# Side-chain replacements in a minibinder against a Tetrahymena acetyltransferase

The target was a GNAT family acetyltransferase from Tetrahymena thermophila, possibly a single domain of the full protein. Its site centred on a β-strand available for backbone pairing, bordered by loops and part of a helix. The binder was a 71-residue miniprotein.

Target sequence: MQLLKSNTIKIKTYYSHKLKTEMVAIYNPGNMEDEDILVIYDQVELLQNQVPCYHFYIVCKQDMNIAGHISLRTKTSYEEEYLWGNMGYTVNPKYQGRRYAYKASKLVIGFARKCKMNQIYMTVDPTNIASIKTILNLGGYYLETIEVPKDSSLYQVEQCDISCRYCVYI

Starting binder: SPDFDRIDLVFEFEIEPDETQDEVEERVERVAEAILRGLEAAGFGEGVTVKFIVYIDMINRPVRIDVTLRQ

Predicted complex (target, then binder):
């Protein structure tokens, strides 16, 4: 068996095949860590249109408490995934200022590469300076500012009218 | 052949001992090819999309096949 691309598998040419095909591979990411944090695999959910979304806890090694959450969507070609981007995180206030978002993002990017992803899109409220700095430290660069539709799940969660979209090549 | 817009197929593969990621991907491709040939032989053709959802090394997921009908 082979997967030519991590989240988009191109079927090798099949003689006489007339069927339109798509393939989505879902890998077990395992647990990840650096010297300060654990990134613990929680679950993968299939979003609308069967887009995989991996969920991880960020755990502080010093106290073994959950410090936050980070997620990875492997496609952004549908409207909701385009608005959310590929990767998003939340770090609990007690653990902010320790670069945990950056450290967790680097680990999840390692998994994204194993899934044969070539870039990570991230979206952020333009007033969220800390998250913008994290994105820039990951090597991300600004692409565009987009309107957030009021009927989108992003609007319902974030209550913002606009979002800035960045890309990290990986 | 029936009037189906889409066929969703869900499979689970375990990585065998000493098997690389490329090797398990080759197994997935061979199974997918065999299924597509069987579907064509059964009369499915143009206008039908087959979507494979393949879980790799995700122990304890049951193997299932889902068919989505659009009327």
């Amino acid at each position: 068996m082979q997967l030519l691309k991590s989240n988009t598998i191109k079927i090798k040419t099949y003689y006489s095949h007339k069927l339109k095909t798509e393939m989505v591979a879902i890998y077990n990411p395992g647990n990840m860590e650096d010297e300060d944090i654990l990134v613990i695999y929680d679950q993968v959910e299939l979003l609308q249109n069967q887009v995989p979304c991996y969920h991880f806890y960020i755990v502080c090694k010093q106290d073994m408490n959950i410090a936050g959450h980070i997620s990875l969507r492997t496609k952004t070609s549908y409207e909701e995934e385009y608005l959310w981007g590929n990767m998003g995180y939340t770090v609990n206030p007690k653990y902010q200022g320790r670069r945990y978002a950056y450290k967790a993002s680097k680990l999840v990017i390692g998994f994204a590469r194993k899934c044969k992803m070539n870039q990570i899109y991230m979206t952020v409220d333009p007033t969220n300076i800390a998250s913008i700095k994290t994105i820039l430290n990951l090597g991300g660069y600004y692409l565009e500012t987009i309107e957030v539709p009021k009927d989108s799940s992003l609007y319902q969660v974030e209550q913002c009218d606009i979002s800035c979209r960045y890309c990290v090549y990986i | 052949s029936p009037d189906f817009d889409r066929i969703d197929l869900v499979f689970e593969f375990e990585i065998e001992p000493d098997e690389t990621q490329d090797e398990v991907e080759e197994r997935v491709e061979r199974v997918a090819e065999a299924i597509l040939r069987g579907l064509e032989a059964a009369g499915f053709g143009e206008g039908v999309t087959v979507k494979f959802i393949v879980y790799i090394d995700m122990i304890n997921r049951p193997v299932r096949i889902d068919v989505t009908l659009r009327q």

Every structure and outcome here was computed, and none was measured at the bench. Each trial altered the best design so far, called the incumbent, and was compared with it.

At the start, the binder's second strand paired with the target from Lys20 to Asn28, while its first helix lay against the target's Leu19, Thr21, Met23 and Tyr27.

## Trial 1: E26M and D57H

The binder's Glu26, in the first helix, had no stable target contact, whereas Asp57, on the pairing strand, made a backbone hydrogen bond to the target's Asn28. Predicted binding was diminished by the replacements. No reliable pose emerged. Histidine may have crowded the strand's end, but its effect could not be separated from that of Met26.

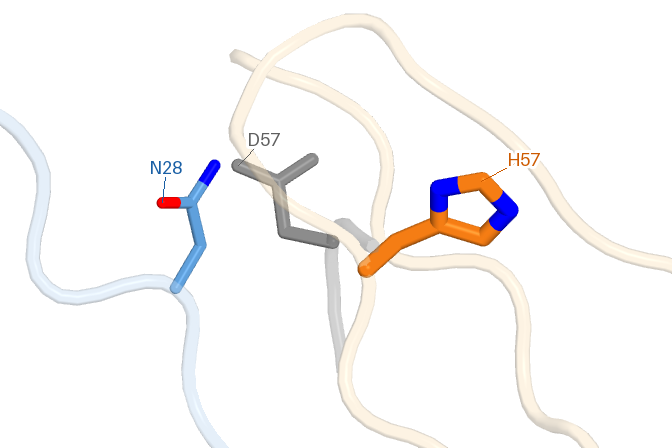
D57H near the target's Asn28, overlaid on the earlier pose, with the old side chain gray, the new one orange and target residues blue. Here and below, any dashes link polar atoms that lie close in one sampled model; the discussion ignores those that don't recur across predictions.

## Trial 2: A32R

Ala32, on the binder's first helix, grazed the target's Ile11 and Met23. Modelled binding deteriorated against the incumbent. The variant could not be placed with confidence, perhaps because this arrangement of the helix left little room for a long, charged side chain.

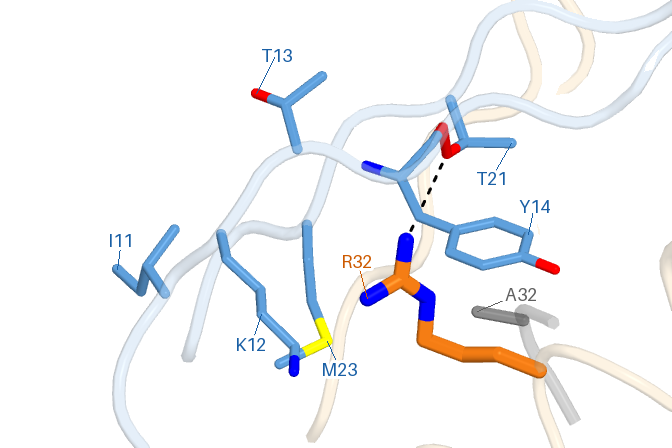
A32R among the target's Ile11, Tyr14, Thr21 and Met23.

## Trial 3: E25D, L36A and E40R

All three sat on the binder's first helix. Glu25 hydrogen-bonded to the target's Tyr27 and Leu36 rested against Leu19 and Thr21, while Glu40 touched Ser16 and Leu19 and bonded to the backbone of His17 and Lys18. Predicted engagement with the target faded, and the pose became uncertain. Shorter reach, lost nonpolar surface and reversed charge were all plausible causes.

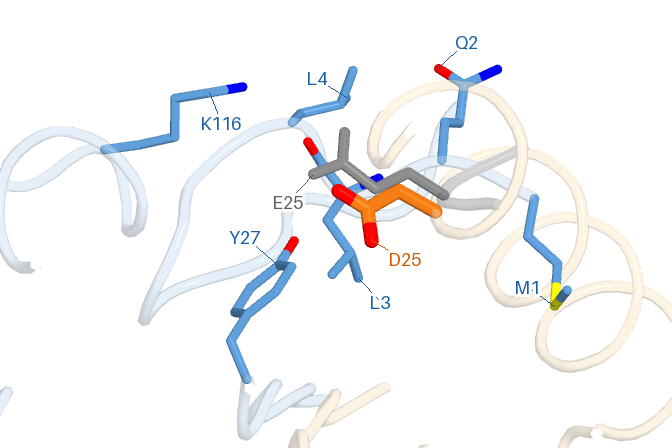
E25D overlaid on the earlier pose, near the target's Tyr27 and Lys116.

## Trial 4: T49N

Thr49, on the binder's pairing strand, lay against the target's Lys20. For the binder carrying T49N, the computed association was disfavored relative to the incumbent, and no dependable pose was found. Asparagine suits strands less well than β-branched threonine, which may have mattered in this background.

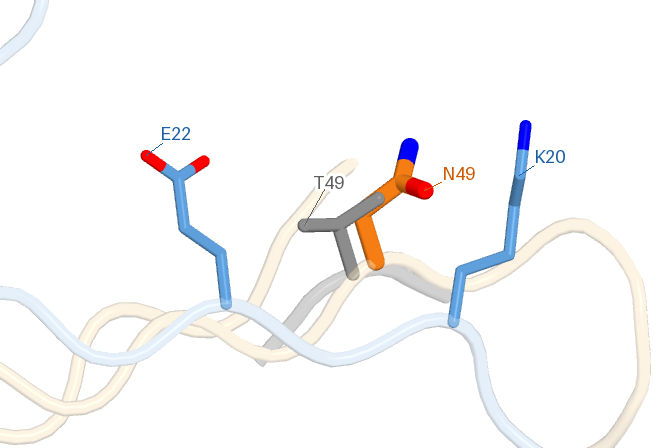
T49N beside the target's Lys20 and Glu22.

## Trial 5: M58Q

Met58, in the binder loop after the pairing strand, leaned on the target's Asn28 and Tyr41. The predicted binding outlook for M58Q was positive, and the variant became the incumbent. The pose shifted, Gln58 only brushed the target's Ile26, Tyr27 and Asn28, and the binder's Lys51 lost its hydrogen bond to the backbone of target Asn49. These contacts did not explain the gain.

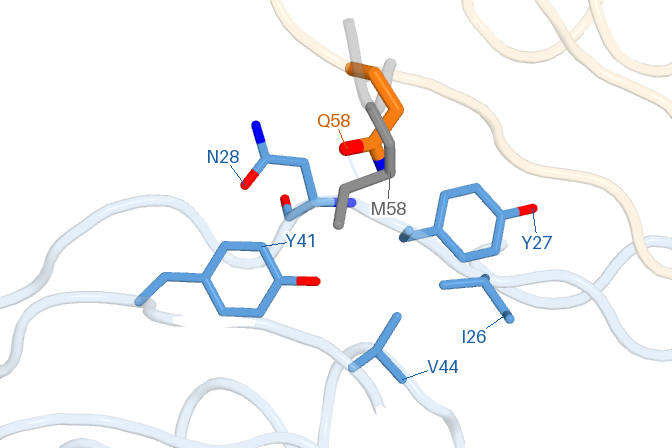
M58Q near the target's Ile26, Tyr27, Asn28 and Tyr41.

## Trial 6: A32R

This replacement was examined again with Gln58 present, where the binder's Ala32 lightly touched the target's Met23. Predicted binding was greatly diminished. There was again no trustworthy pose, suggesting that the shifted helix did not readily accommodate arginine either.

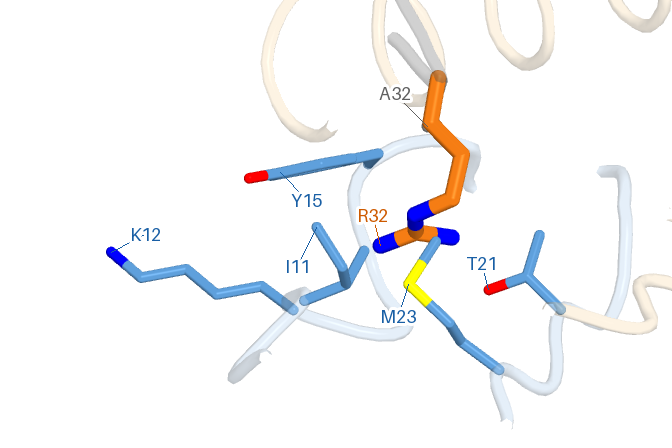
A32R overlaid on the earlier pose, near the target's Ile11, Tyr15, Thr21 and Met23.

## Trial 7: F44L and I56R

The binder's loop residue Phe44 skimmed the target's Leu19, while Ile56 paired its backbone with the target's Ile26 and set its side chain against Tyr27. Modelled binding deteriorated sharply, leaving the placement unresolved. A charge in place of a strand-favoring hydrophobe was a likely liability, although F44L may have contributed.

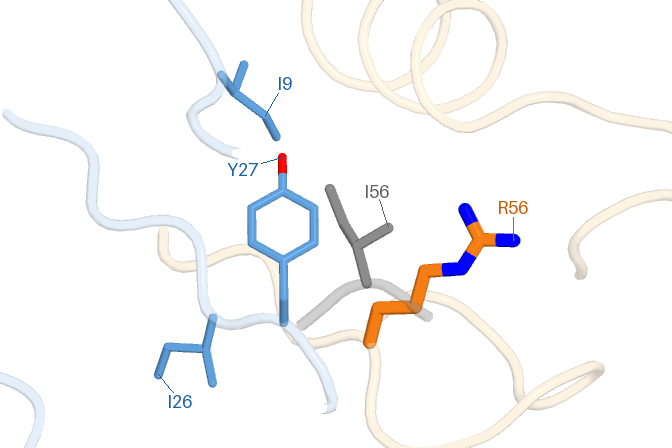
I56R overlaid on the earlier pose, with the target's Ile9, Ile26 and Tyr27.

## Trial 8: F52A and I56V

Both lay on the binder's pairing strand. Phe52 covered the target's Thr21 and Met23 and made backbone bonds to Glu22 and Val24, while Ile56 met Ile26 and Tyr27 as before. Predicted engagement fell steeply, with no convincing pose. Both replacements removed nonpolar bulk, which probably helped hold the paired strands together.

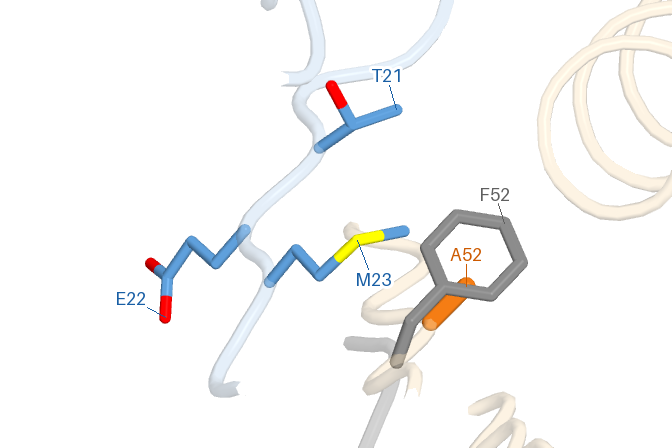
F52A overlaid on the earlier pose, opposite the target's Thr21, Glu22 and Met23.

## Trial 9: K51S, Q58M and P62F

Lys51, on the binder's pairing strand, formed a salt bridge with the target's Glu22 and touched Gln50. Gln58 brushed the target's Ile26 to Asn28, and Pro62, in the third strand, had no lasting contact. The computed association was strongly disfavored, and the binder found no clear position. Serine could not offer lysine's reach or charge, a possible cause that this combination did not isolate.

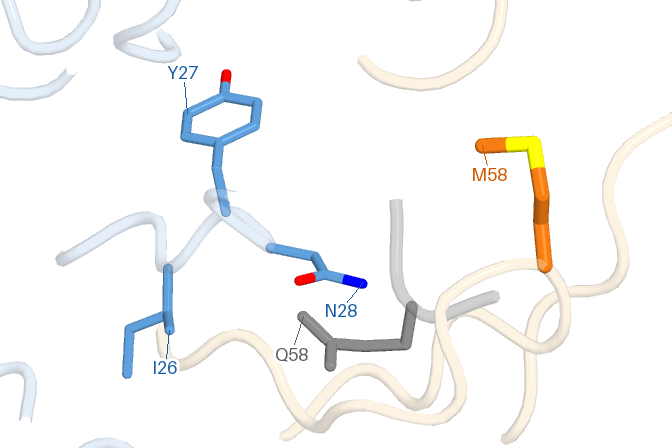
Q58M overlaid on the earlier pose, beside the target's Ile26, Tyr27 and Asn28.

## Trial 10: L9Q and E29M

Leu9, in the binder's first strand, made no steady target contact, and Glu29, in the first helix, just reached the target's Tyr15. The predicted outlook was strongly positive, and both replacements were carried forward.

In a shifted pose, Met29 settled against the target's Met23, while Gln9 stayed out of contact. The binder's Asp57 gained packing against target Asn28, and Lys51 lost its packing against target Gln50. Exchanging a carboxylate for a flexible hydrophobe beside Met23 was the likelier source of the gain, although it was not tested alone.

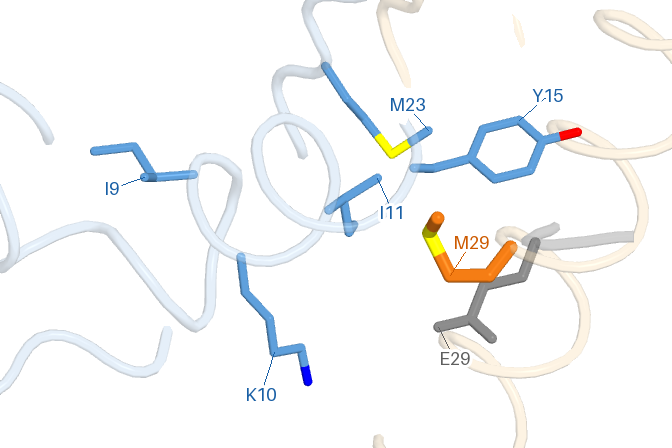
E29M near the target's Ile11, Tyr15 and Met23.

## Trial 11: E46Y, D57P and I59F

The binder's Asp57 lay against the target's Asn28 and hydrogen-bonded to it. Two binder loop residues made glancing contacts, Glu46 with target Lys18 and Ile59 with target Asn28, Pro29 and Gly30. Predicted binding was greatly diminished, and no credible pose remained. Proline lacks both a polar side chain and a backbone NH, so it may have disrupted the strand's end, though either new aromatic ring could also have interfered.

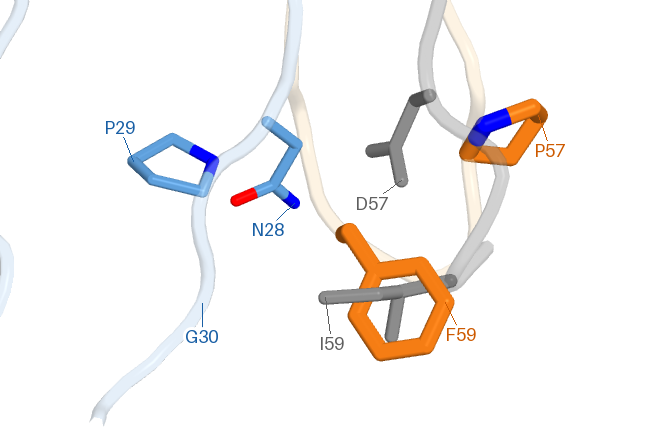
D57P and I59F overlaid on the earlier pose, near the target's Asn28, Pro29 and Gly30.

## Trial 12: A32R and T49N

In this incumbent, Ala32 grazed the target's Met23 and Thr49 rested on the target's Lys20. Modelled binding deteriorated markedly. Yet Arg32 hydrogen-bonded to the target's Thr21, and Lys51 regained its packing against target Gln50, while Asn49 kept only a light touch on Lys20. These contacts did not account for so large a decline.

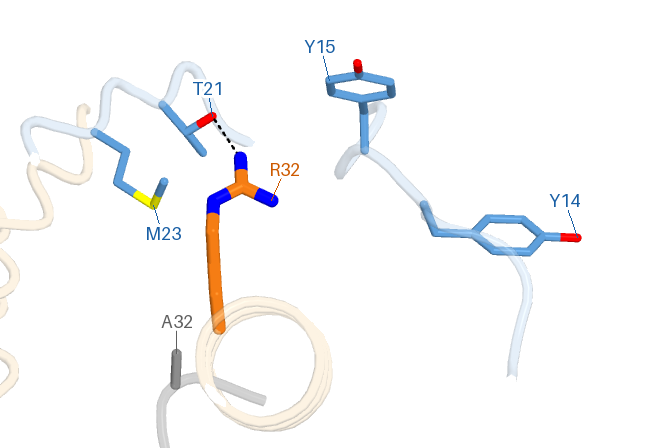
A32R with the target's Tyr14, Tyr15, Thr21 and Met23.

## Trial 13: Q21M, E33T and F52Q

On the binder's helix, Gln21 lay against the target's Tyr27 and bonded to the backbone of Lys114, and Glu33 skimmed Tyr15. On its strand, Phe52 still covered the target's Thr21 and Met23. Predicted engagement weakened greatly, and the pose was indeterminate. Methionine could not supply glutamine's side-chain hydrogen bond, and a polar residue at 52 probably suited Met23 poorly, but no single cause was established.

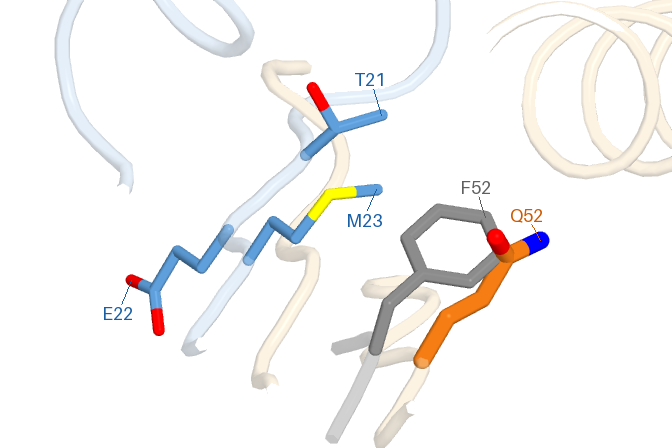
F52Q overlaid on the earlier pose, facing the target's Thr21, Glu22 and Met23.

## Trial 14: A32R, T49N and Q58M

The binder's Ala32 and Thr49 met the target's Met23 and Lys20 respectively, and Gln58 by now had no stable contact. The computed association was favored over the incumbent, and all three replacements were kept.

Arg32 again bonded to the target's Thr21 and Asn49 brushed Lys20. Met58 made no steady contact, and Lys51 lost its salt bridge to target Glu22. Only Q58M distinguished this variant from that of trial 12, so it made the difference in this background, for reasons the contacts did not reveal.

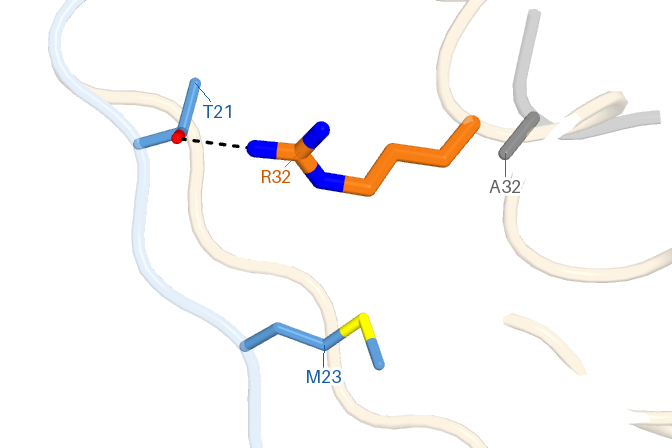
A32R beside the target's Thr21 and Met23.

## Trial 15: S1M, Q9L and P62F

The binder's terminal Ser1 and its strand residues Gln9 and Pro62 all lacked steady target contacts. The predicted outlook was positive, and the variant became the incumbent. The new residues also stayed out of contact, but the binder's Ile53 gained packing against the target's Leu46. The effect was presumably indirect, perhaps through a better-supported binder sheet.

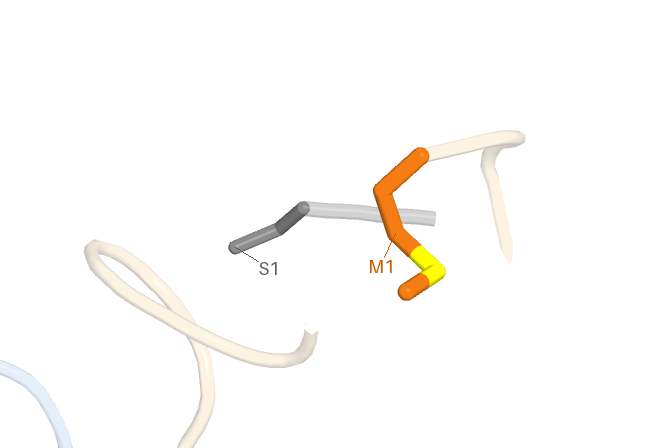
S1M with the old binder overlaid on the new pose, and no target residue near enough to be drawn.

## Trial 16: Q21K, M29Y and F44M

The binder's Gln21 engaged the target's Tyr27 and Lys114 backbone, Met29 lay against target Met23, and Phe44 skimmed target Leu19. Predicted binding was diminished by these replacements.

Lys21 and Met44 preserved the old contacts, but Tyr29 had no steady partner. The binder's Arg37 lost the target's Tyr14, while Leu39 and Asn49 gained packing against target Leu19 and Lys20 respectively. A rigid ring may have fitted beside Met23 less well than methionine, though that change was not isolated.

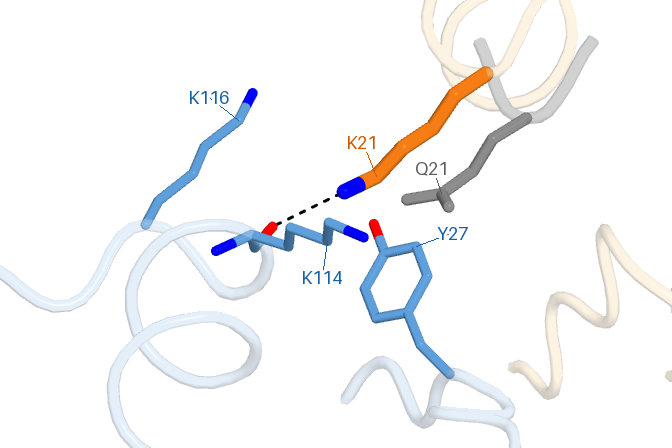
Q21K near the target's Tyr27, Lys114 and Lys116.

## The resulting design

The best design came from trial 15. It carried S1M, E29M, A32R, T49N and P62F, with positions 9 and 58 back at their original residues. Its interface was confidently modelled, and its predicted binding was far better than that of the start.

Final binder: MPDFDRIDLVFEFEIEPDETQDEVEERVMRVREAILRGLEAAGFGEGVNVKFIVYIDMINRFVRIDVTLRQ

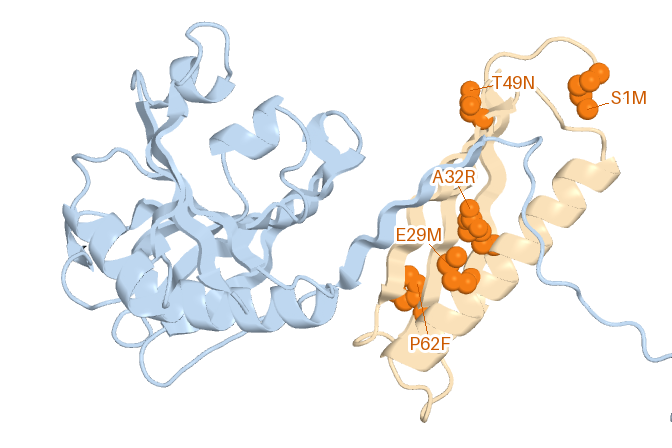
The whole final complex, with the target pale blue, the binder pale orange and side chains differing from the start as orange spheres.

## What the target wanted from a binder

The predictions favored a binder strand paired with the target from Lys20 to Asn28, through the backbones of Val48, Val50, Phe52, Val54 and Ile56. Nonpolar side chains suited this strand, with Val48 and Val50 on the target's Leu19, Phe52 and Val54 on Met23, Ile53 on Val24 and Leu46, Tyr55 on Ile26, and Ile56 on Tyr27. Its polar partners were Lys51 for the target's Gln50 and Asp57 for Asn28.

On the helix, the predictions favored flexible, nonpolar Met29 against the target's Met23, and Leu36 against Thr21. Polar residues flanked them. Gln21 bonded to the target's Lys114 backbone, Asp22 and Glu25 formed salt bridges with Lys116, and Glu40 bonded to Tyr14 and Ser16. Arg32, bonded to target Thr21, belonged to an improved design only alongside Met29, Asn49 and Met58, so it was no general prescription.

The predictions argued against smaller, polar or charged residues at binder positions 52 and 56, histidine or proline at 57, and tyrosine at 29. Each of these cautions came from combined replacements and remained an inference.